The target is a bacterial DinB family protein.

Target sequence: MNTIEYFRGAMKESHKTLGAAVKDLTEAQLQFRPLGAGNSIAFIFWHYLRTEDIMIHFFLQNKKPVWNAEGWDRKFGMDPKSQGTGMTAEQAAAIRIKDLGEFLKYAEKVFQASEAFLENLPEGSLDEVKEYPVIGKRSVRQVIGGMVLQHGAGHLGEIWYVKGLQGLKGSPI

Starting antibody Fv, each chain numbered sequentially: VH: QVQLKQSGPGLVQPSQSLSITCTVSGFSLTKIGVHWVRQSPGKGLEWLGVIWVDGDTDYNTPFTSRLSINKDNSKSQVFFKMNSLQSNDTAIYYCARNSRLTNFFIRYWGQGTLVTVSA VL: DILLTQSPVILSVSPGERVSFSCRASQSEFGIIHWYQQRTNGSPRLLIKYDSTLVDGIPSRFSGSGSGTDFTLSINSVESEDIADYYCQQNIDGVSTFGAGTKLELK

Backbone model:
Amino acid sequence: MNTIEYFRGAMKESHKTLGAAVKDLTEAQLQFRPLGAGNSIAFIFWHYLRTEDIMIHFFLQNKKPVWNAEGWDRKFGMDPKSQGTGMTAEQAAAIRIKDLGEFLKYAEKVFQASEAFLENLPEGSLDEVKEYPVIGKRSVRQVIGGMVLQHGAGHLGEIWYVKGLQGLKGSPI
Amino acid sequence: QVQLKQSGPGLVQPSQSLSITCTVSGFSLTKIGVHWVRQSPGKGLEWLGVIWVDGDTDYNTPFTSRLSINKDNSKSQVFFKMNSLQSNDTAIYYCARNSRLTNFFIRYWGQGTLVTVSA
Amino acid sequence: DILLTQSPVILSVSPGERVSFSCRASQSEFGIIHWYQQRTNGSPRLLIKYDSTLVDGIPSRFSGSGSGTDFTLSINSVESEDIADYYCQQNIDGVSTFGAGTKLELK
Repeated sequence: MNTIEYFRGAMKESHKTLGAAVKDLTEAQLQFRPLGAGNSIAFIFWHYLRTEDIMIHFFLQNKKPVWNAEGWDRKFGMDPKSQGTGMTAEQAAAIRIKDLGEFLKYAEKVFQASEAFLENLPEGSLDEVKEYPVIGKRSVRQVIGGMVLQHGAGHLGEIWYVKGLQGLKGSPI
Repeated sequence: QVQLKQSGPGLVQPSQSLSITCTVSGFSLTKIGVHWVRQSPGKGLEWLGVIWVDGDTDYNTPFTSRLSINKDNSKSQVFFKMNSLQSNDTAIYYCARNSRLTNFFIRYWGQGTLVTVSA
Repeated sequence: DILLTQSPVILSVSPGERVSFSCRASQSEFGIIHWYQQRTNGSPRLLIKYDSTLVDGIPSRFSGSGSGTDFTLSINSVESEDIADYYCQQNIDGVSTFGAGTKLELK
């Protein structure tokens, strides 16, 4: 199994697992904040999606993120550019998912676009080093593996943990 | 030592065609695309189009019917042609290139070609 | 179709003063702004990339900022060599857009 084949499988599995983790949550469960100050699942899930959307579509391809290209920012009345890094606790708490069904449609669009990108990605391109906004010089391998897959896995773990704090089933072990 | 060198100044009659050759050195046209930008006194900088490494082109919408960009990779040359010039096409025309590390901005510029379209 | 509107058209200041150049996008959209300087008879020179990152070799008196639709280039102490036209630019989806420019003059 080469690295691109691994990335393709890992991305699909990550998307499936994340979707399953959030799909049945109520608005109250999405907005719950550990100790009244920690990050809600709504914030973590939005941040996950915005990060993948920006990294895969804007940084690697110079395309508008799905968020902007399909008008999801305007539909949800949310910031067109932010993805959560550097937010204060008050700013993070203001990130809310009021209609999970519609938000999951955005998520599915991001997932489908990211998976399509990986299906068409030549293996020889993984070692190309480019300069990106904010994150500086990175190989394509580092962006996909580090900034999307590894970063996403951390956030999935956070989602499971916050579910557990509410008495919901967490990690499926 | 990235350089983009353009053909000299031109005087063009109305309704005629403009042709500019951009000869590049310090990089390969098989590795990076070349953009064209013009500058007029009243409008500032105006992006005209790009030719990509595979030969595909993108043109700014007002110019799609009269602009043609081609290249010869082996000669390190990009050929800019614009038809049906009018007096408001009087401008300095630049070929330009992005940084090797990114597609987000133009890093290197040719010296410019002053094109005057007589009234 | 995205338009970049720069204001004002002309800035007149004394040496040592702080100046700011405005660039506004016509739509609330995702995008990153870059800034160029062009002196008389010169080719454009990149000053600021990615909204706020100073390009290597550009004096530290230049800075960039902004979010949403509103972006700013600043010079914290204008010098005579800064007399030039200044342009904002966006490149996305293979399409590049420039603003019409702001001319900086010294009084």

All structures and outcomes here are computed, and none has been measured.

## Heavy 104

Q: Heavy F104, in CDR-H3, rests against target F58, N62 and P133. What does F104R do?

A: Predicted affinity is higher, and the variant becomes the incumbent. Arginine hydrogen-bonds to target N62 and the backbone of F58 and F59, probably satisfying polar groups that phenylalanine cannot.

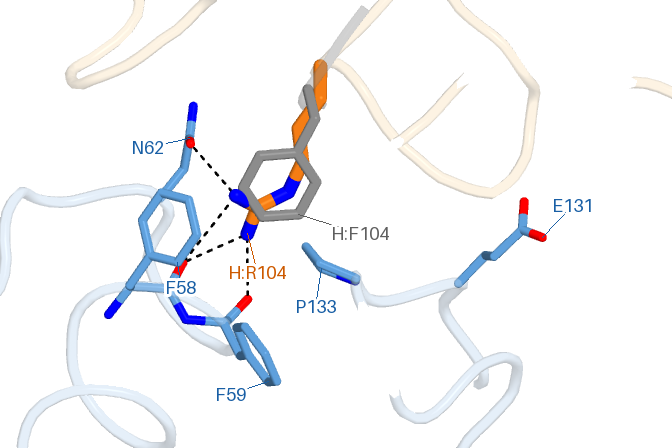
Heavy F104R near target F58, F59, N62, E131 and P133, with the old side chain gray, the new orange and target residues blue. In every panel, a dashed line is a polar contact in that particular model; the discussion ignores those that don't recur across predictions.

## Light 31

Q: Light G31, in CDR-L1, makes a backbone hydrogen bond to target K81. What follows from G31V?

A: The modelled interface improves greatly, and the mutation stays. Valine makes no lasting target contact, while light E29 trades target K64 for K81 and heavy R104 reaches P133. Replacing flexible glycine may settle the loop, but contacts alone do not explain the gain.

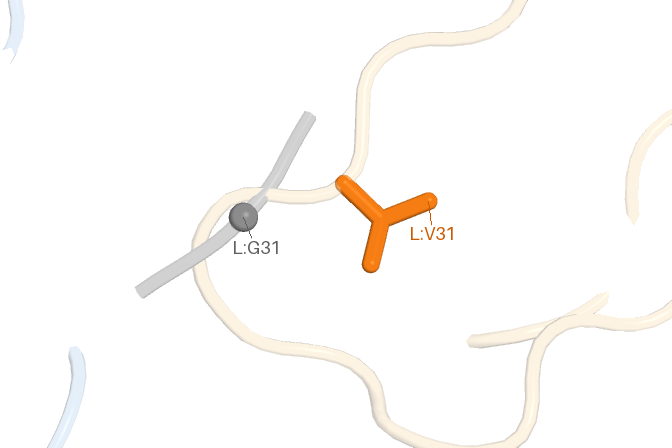
Light G31V, with no target residue close enough to draw.

## Heavy 100 and 102, light 30

Q: Heavy R100 and T102 graze target K130 and E131 respectively, and light F30 lies against F58, P65 and N68. How does heavy R100E/T102S with light F30Y fare?

A: It ranks higher, and all three carry forward. Light Y30 keeps the packing and adds hydrogen bonds to target R50 and N68. Heavy E100 makes a backbone hydrogen bond to target K130, while heavy S102 remains peripheral. The new bonds may help, though no mutation is isolated.

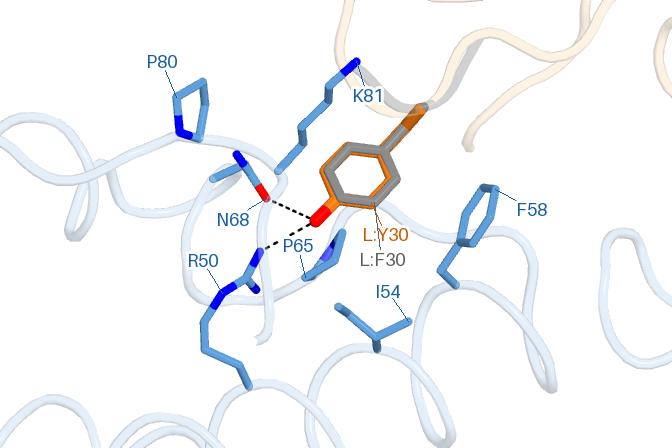
Light F30Y amid target R50, I54, F58, P65, N68, P80 and K81.

## Heavy 105

Q: Heavy F105 has no persistent target contact. What comes of F105Y?

A: Predicted affinity is essentially unchanged, so the incumbent stands. The hydroxyl bonds to target E131, perhaps only repaying the cost of displacing water.

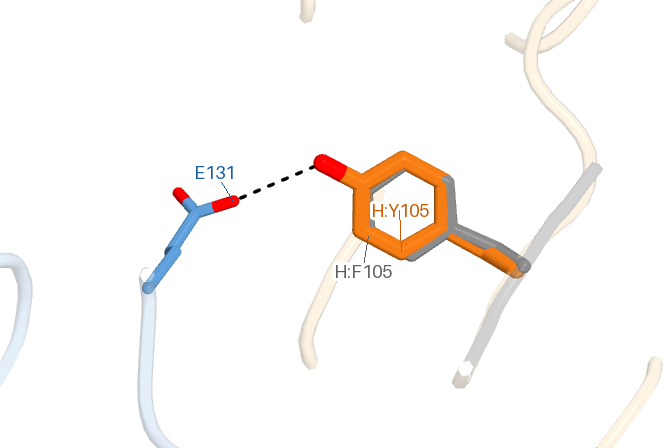
Heavy F105Y beside target E131.

## Heavy 56, 103, 105 and 107

Q: Heavy N103 brushes target N62, while heavy D56, F105 and R107 hold no contact. What about D56G/N103P/F105Y/R107L?

A: The set is expected to enhance affinity and becomes the incumbent. Heavy Y105 bonds to target E131, and light Y30 gains a bond to the P80 backbone. The other new residues make little or no contact. Proline might stiffen CDR-H3, but the credit cannot be divided.

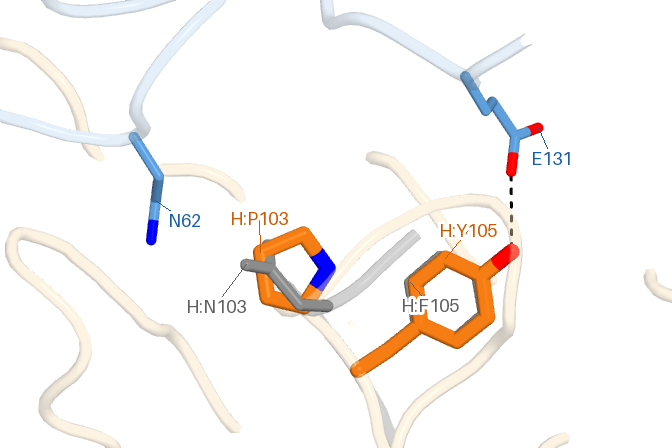
Heavy N103P/F105Y with target N62 and E131.

## Heavy 101 and 104, light 50

Q: Heavy L101 pairs backbones with target E131, and heavy R104 bonds to F58, F59 and N62. Light Y50 bonds to the E131 backbone and covers E131, Y132 and P133. What happens with heavy L101R/R104M and light Y50K?

A: The variant ranks level and is set aside. In a shifted pose, light K50 forms a salt bridge with target E131, and heavy M104 lies against F59, Y132 and P133. Heavy R101 keeps the backbone pairing but approaches the like-charged target K137. Gains and losses may cancel.

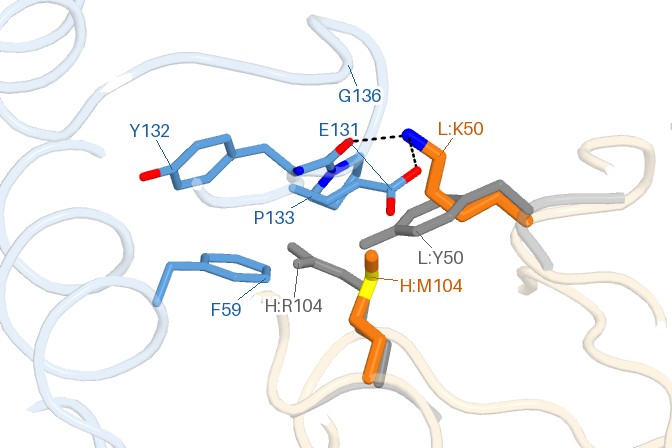
Heavy R104M and light Y50K, overlaid on the earlier binder, near target F59, E131, Y132, P133 and G136.

## Heavy 98

Q: Heavy N98 makes no regular contact with the target. Does N98T matter?

A: The modelled interface holds steady, as does the incumbent. Threonine also stays clear of the target, which probably explains the indifference.

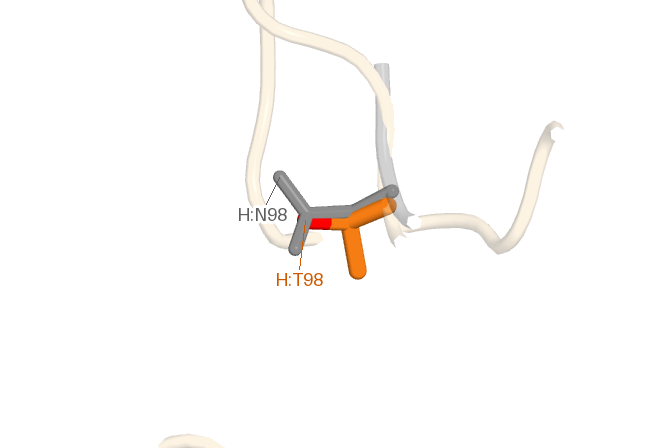
Heavy N98T, with no target residue within drawing range.

## Light 93

Q: Light D93, in CDR-L3, pairs backbones with target N62, touches K63, and holds K64 by a salt bridge and a bond to its backbone. What does D93H do?

A: Predicted affinity is much lower, and the mutation is dropped. Histidine keeps the contacts with target N62 and K63 but loses both links to K64, suggesting that the carboxylate is an anchor.

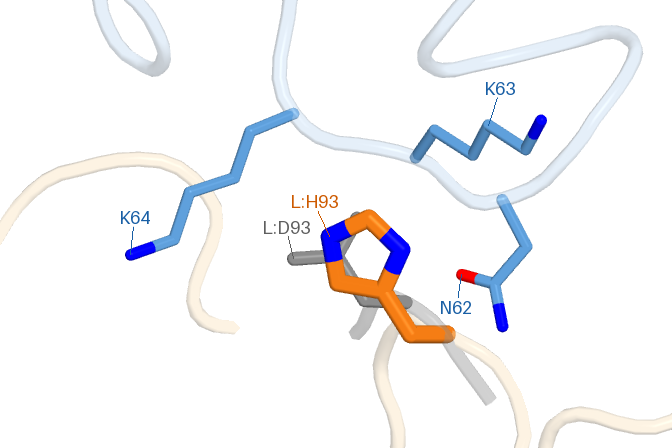
Light D93H beside target N62, K63 and K64.

## Heavy 104 revisited

Q: Heavy R104 bonds to target F58, F59 and N62 and touches P133. How does the reversion R104F compare?

A: It ranks about equal, and arginine stays. The binder repositions, with phenylalanine against target F58, F59, Y132 and P133, and heavy W52 reaching F58 and N62. This packing may replace the lost hydrogen bonds, so arginine's earlier advantage seems to depend on context.

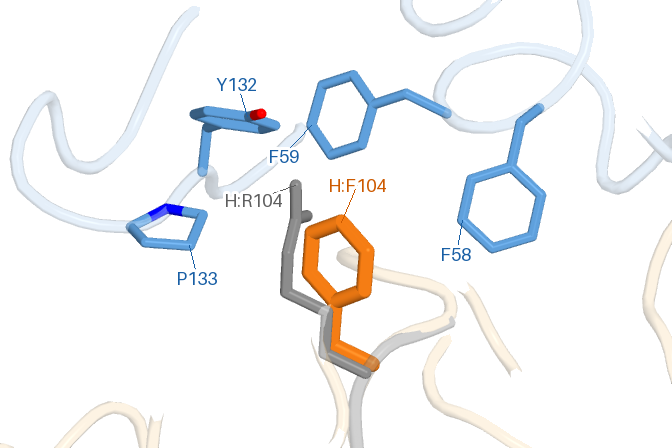
Heavy R104F, with the earlier binder superposed, among target F58, F59, Y132 and P133.

## Light 92

Q: Light I92 nestles against target F58, K63 and K64. What is the effect of I92L?

A: Predicted affinity hardly moves, and isoleucine is retained. Leucine loses target K63 but keeps F58 and K64, so either aliphatic shape seems adequate.

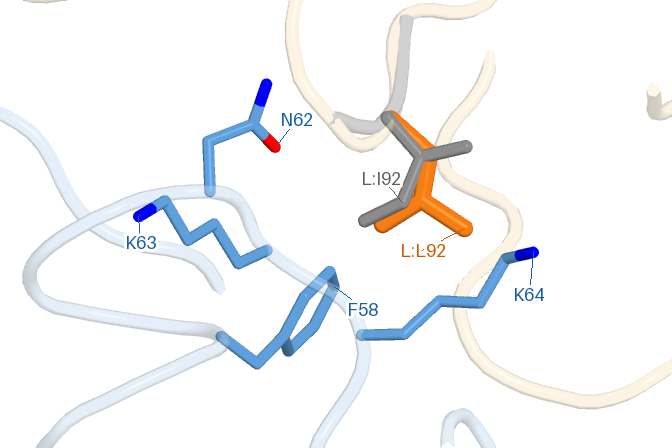
Light I92L with target F58, N62, K63 and K64.

## Heavy 100 and 104, light 92 and 94

Q: Heavy E100 bonds to target K130, and heavy R104 to F58, F59 and N62. Light I92 meets target F58, K63 and K64, while light G94 skims N62. What follows from heavy E100R/R104F with light I92L/G94N?

A: The modelled interface deteriorates sharply, and none is kept. As the binder moves, heavy R100 loses target K130, light L92 leaves its patch, and light Y30 loses its bonds to R50 and N68. Heavy F104 and light N94 both meet target F58. Heavy R104F and light I92L are tolerated singly, so suspicion falls on the other two or the combination.

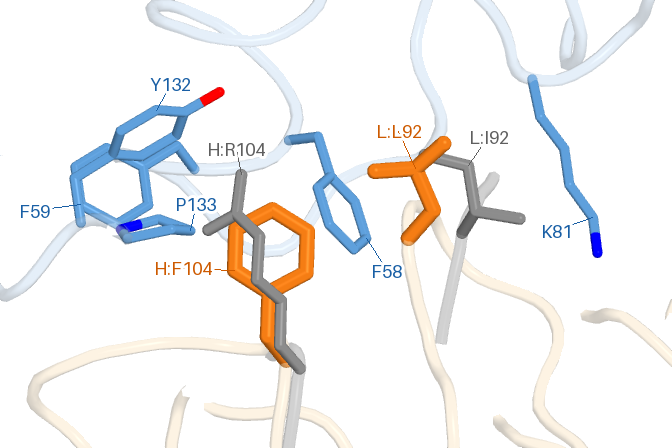
Heavy R104F and light I92L, with the earlier binder superposed, near target F58, F59, K81, Y132 and P133.

## Light 50

Q: Light Y50, in CDR-L2, covers target E131, Y132 and P133 and bonds to the E131 backbone. What about Y50H?

A: The ranking is much the same, leaving tyrosine in place. Histidine covers the same residues, although both light 50 and heavy Y105 lose their hydrogen bonds to target E131. The packing apparently matters more than those bonds.

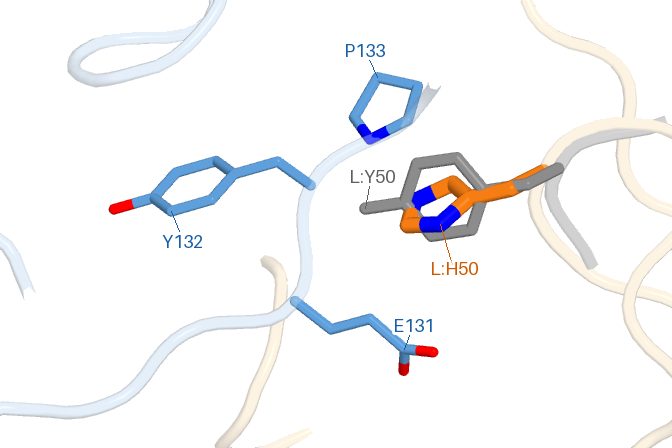
Light Y50H against target E131, Y132 and P133.

## Heavy 105 revisited

Q: Heavy Y105 hydrogen-bonds to target E131. How does Y105K fare?

A: It is expected to reduce affinity greatly and is discarded. No reliable binding arrangement emerges, so contacts offer no explanation. Since phenylalanine and tyrosine both serve, the ring may support the loop.

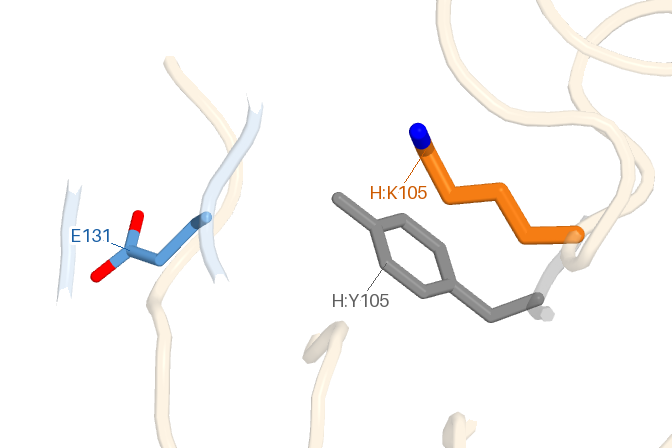
Heavy Y105K with target E131.

## Heavy 100

Q: Heavy E100 makes a backbone hydrogen bond to target K130. What does E100R do alone?

A: Predicted affinity is lower, so glutamate stays. The bond survives, but the antibody docks differently. A positive charge may be unwelcome near target K130.

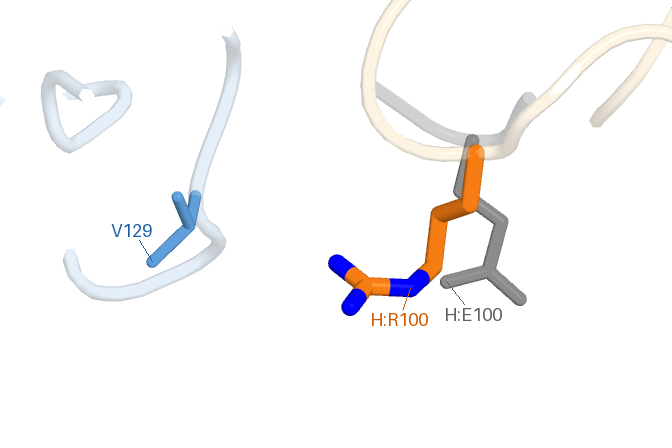
Heavy E100R, with the earlier binder superposed, near target V129.

## Heavy 54 and 100, light 55

Q: Heavy D54 and light V55 keep no hold on the target, while heavy E100 bonds to target K130. What comes of heavy D54G/E100P with light V55M?

A: The variant ties in rank, and the incumbent remains. Heavy P100 preserves the backbone bond, and the other two stay out of contact. Heavy 100 therefore seems not to require a negative charge.

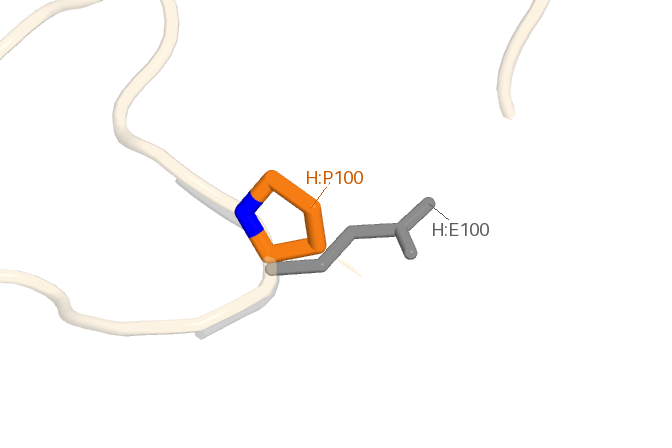
Heavy E100P, with no target residue near enough to show.

## Light 50 revisited

Q: Light Y50 lies across target E131, Y132 and P133. What happens with Y50Q?

A: The variant ranks far lower and is rejected. Glutamine leaves that patch and meets target K130 instead. It probably lacks both the flat face of tyrosine or histidine and the charge that lets lysine pair with target E131.

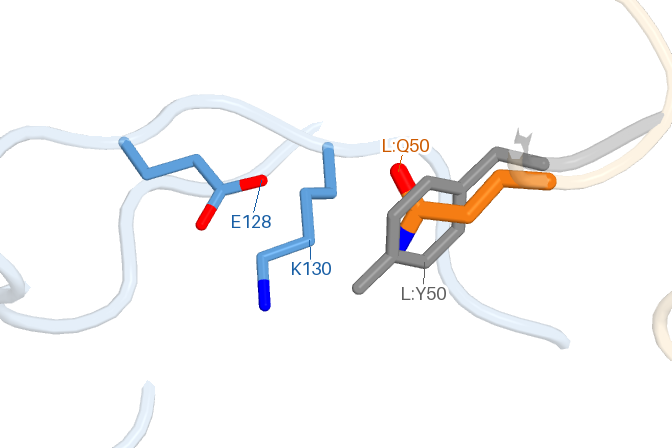
Light Y50Q, with the earlier binder superposed, near target E128 and K130.

## Heavy 101 and 105, light 93

Q: Heavy L101 and Y105 bond to target E131, and light D93 engages N62, K63 and K64. What about heavy L101E/Y105H with light D93R?

A: Predicted affinity is far lower, and all three are abandoned. The complex cannot be modelled with confidence. Charge repulsion near target E131 and K64 is plausible, but no single cause is established.

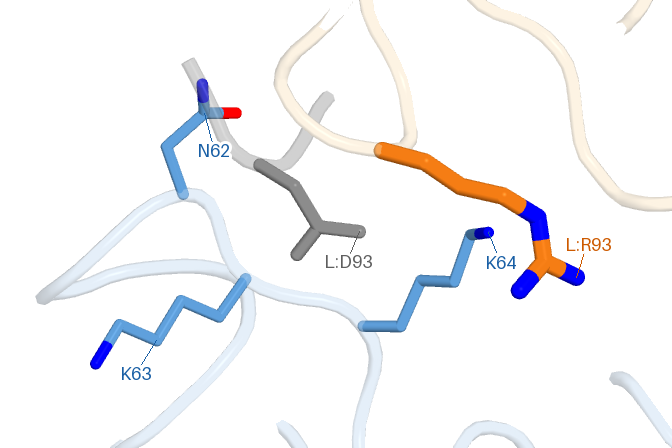
Light D93R, laid onto the earlier design's pose, beside target N62, K63 and K64.

## What the predictions favor

The best design overall carries heavy D56G/R100E/T102S/N103P/F104R/F105Y/R107L and light F30Y/G31V. It ranks far above the start, with a confidently modelled interface.

Final sequences: VH: QVQLKQSGPGLVQPSQSLSITCTVSGFSLTKIGVHWVRQSPGKGLEWLGVIWVDGGTDYNTPFTSRLSINKDNSKSQVFFKMNSLQSNDTAIYYCARNSELSPRYILYWGQGTLVTVSA VL: DILLTQSPVILSVSPGERVSFSCRASQSEYVIIHWYQQRTNGSPRLLIKYDSTLVDGIPSRFSGSGSGTDFTLSINSVESEDIADYYCQQNIDGVSTFGAGTKLELK

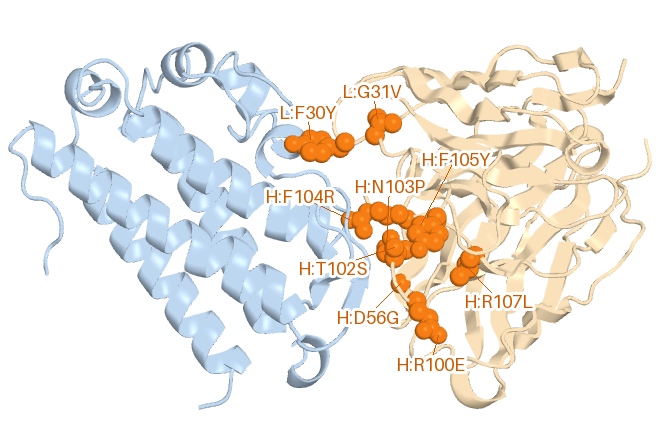
The final complex, with the target pale blue, the binder pale orange and mutated side chains as orange spheres.

Around target F58, the predictions favor nonpolar packing edged with hydrogen bonds. Light I32 and isoleucine or leucine at light 92 supply packing, and light Y30 adds bonds to target R50, N68 and P80. Heavy 104 can offer arginine's hydrogen bonds or a large hydrophobic group. Light 31 prefers valine to glycine, despite making no direct contact.

Along the target's N62 to K64 loop, they favor aspartate at light 93, with light N91 bonding to N62. From target K130 to P133, they favor backbone bonds from heavy 100 and 101, the salt bridge from light K49, and rings at light 50 and heavy 105.

They argue against histidine at light 93, glutamine at light 50, lysine at heavy 105 and arginine at heavy 100.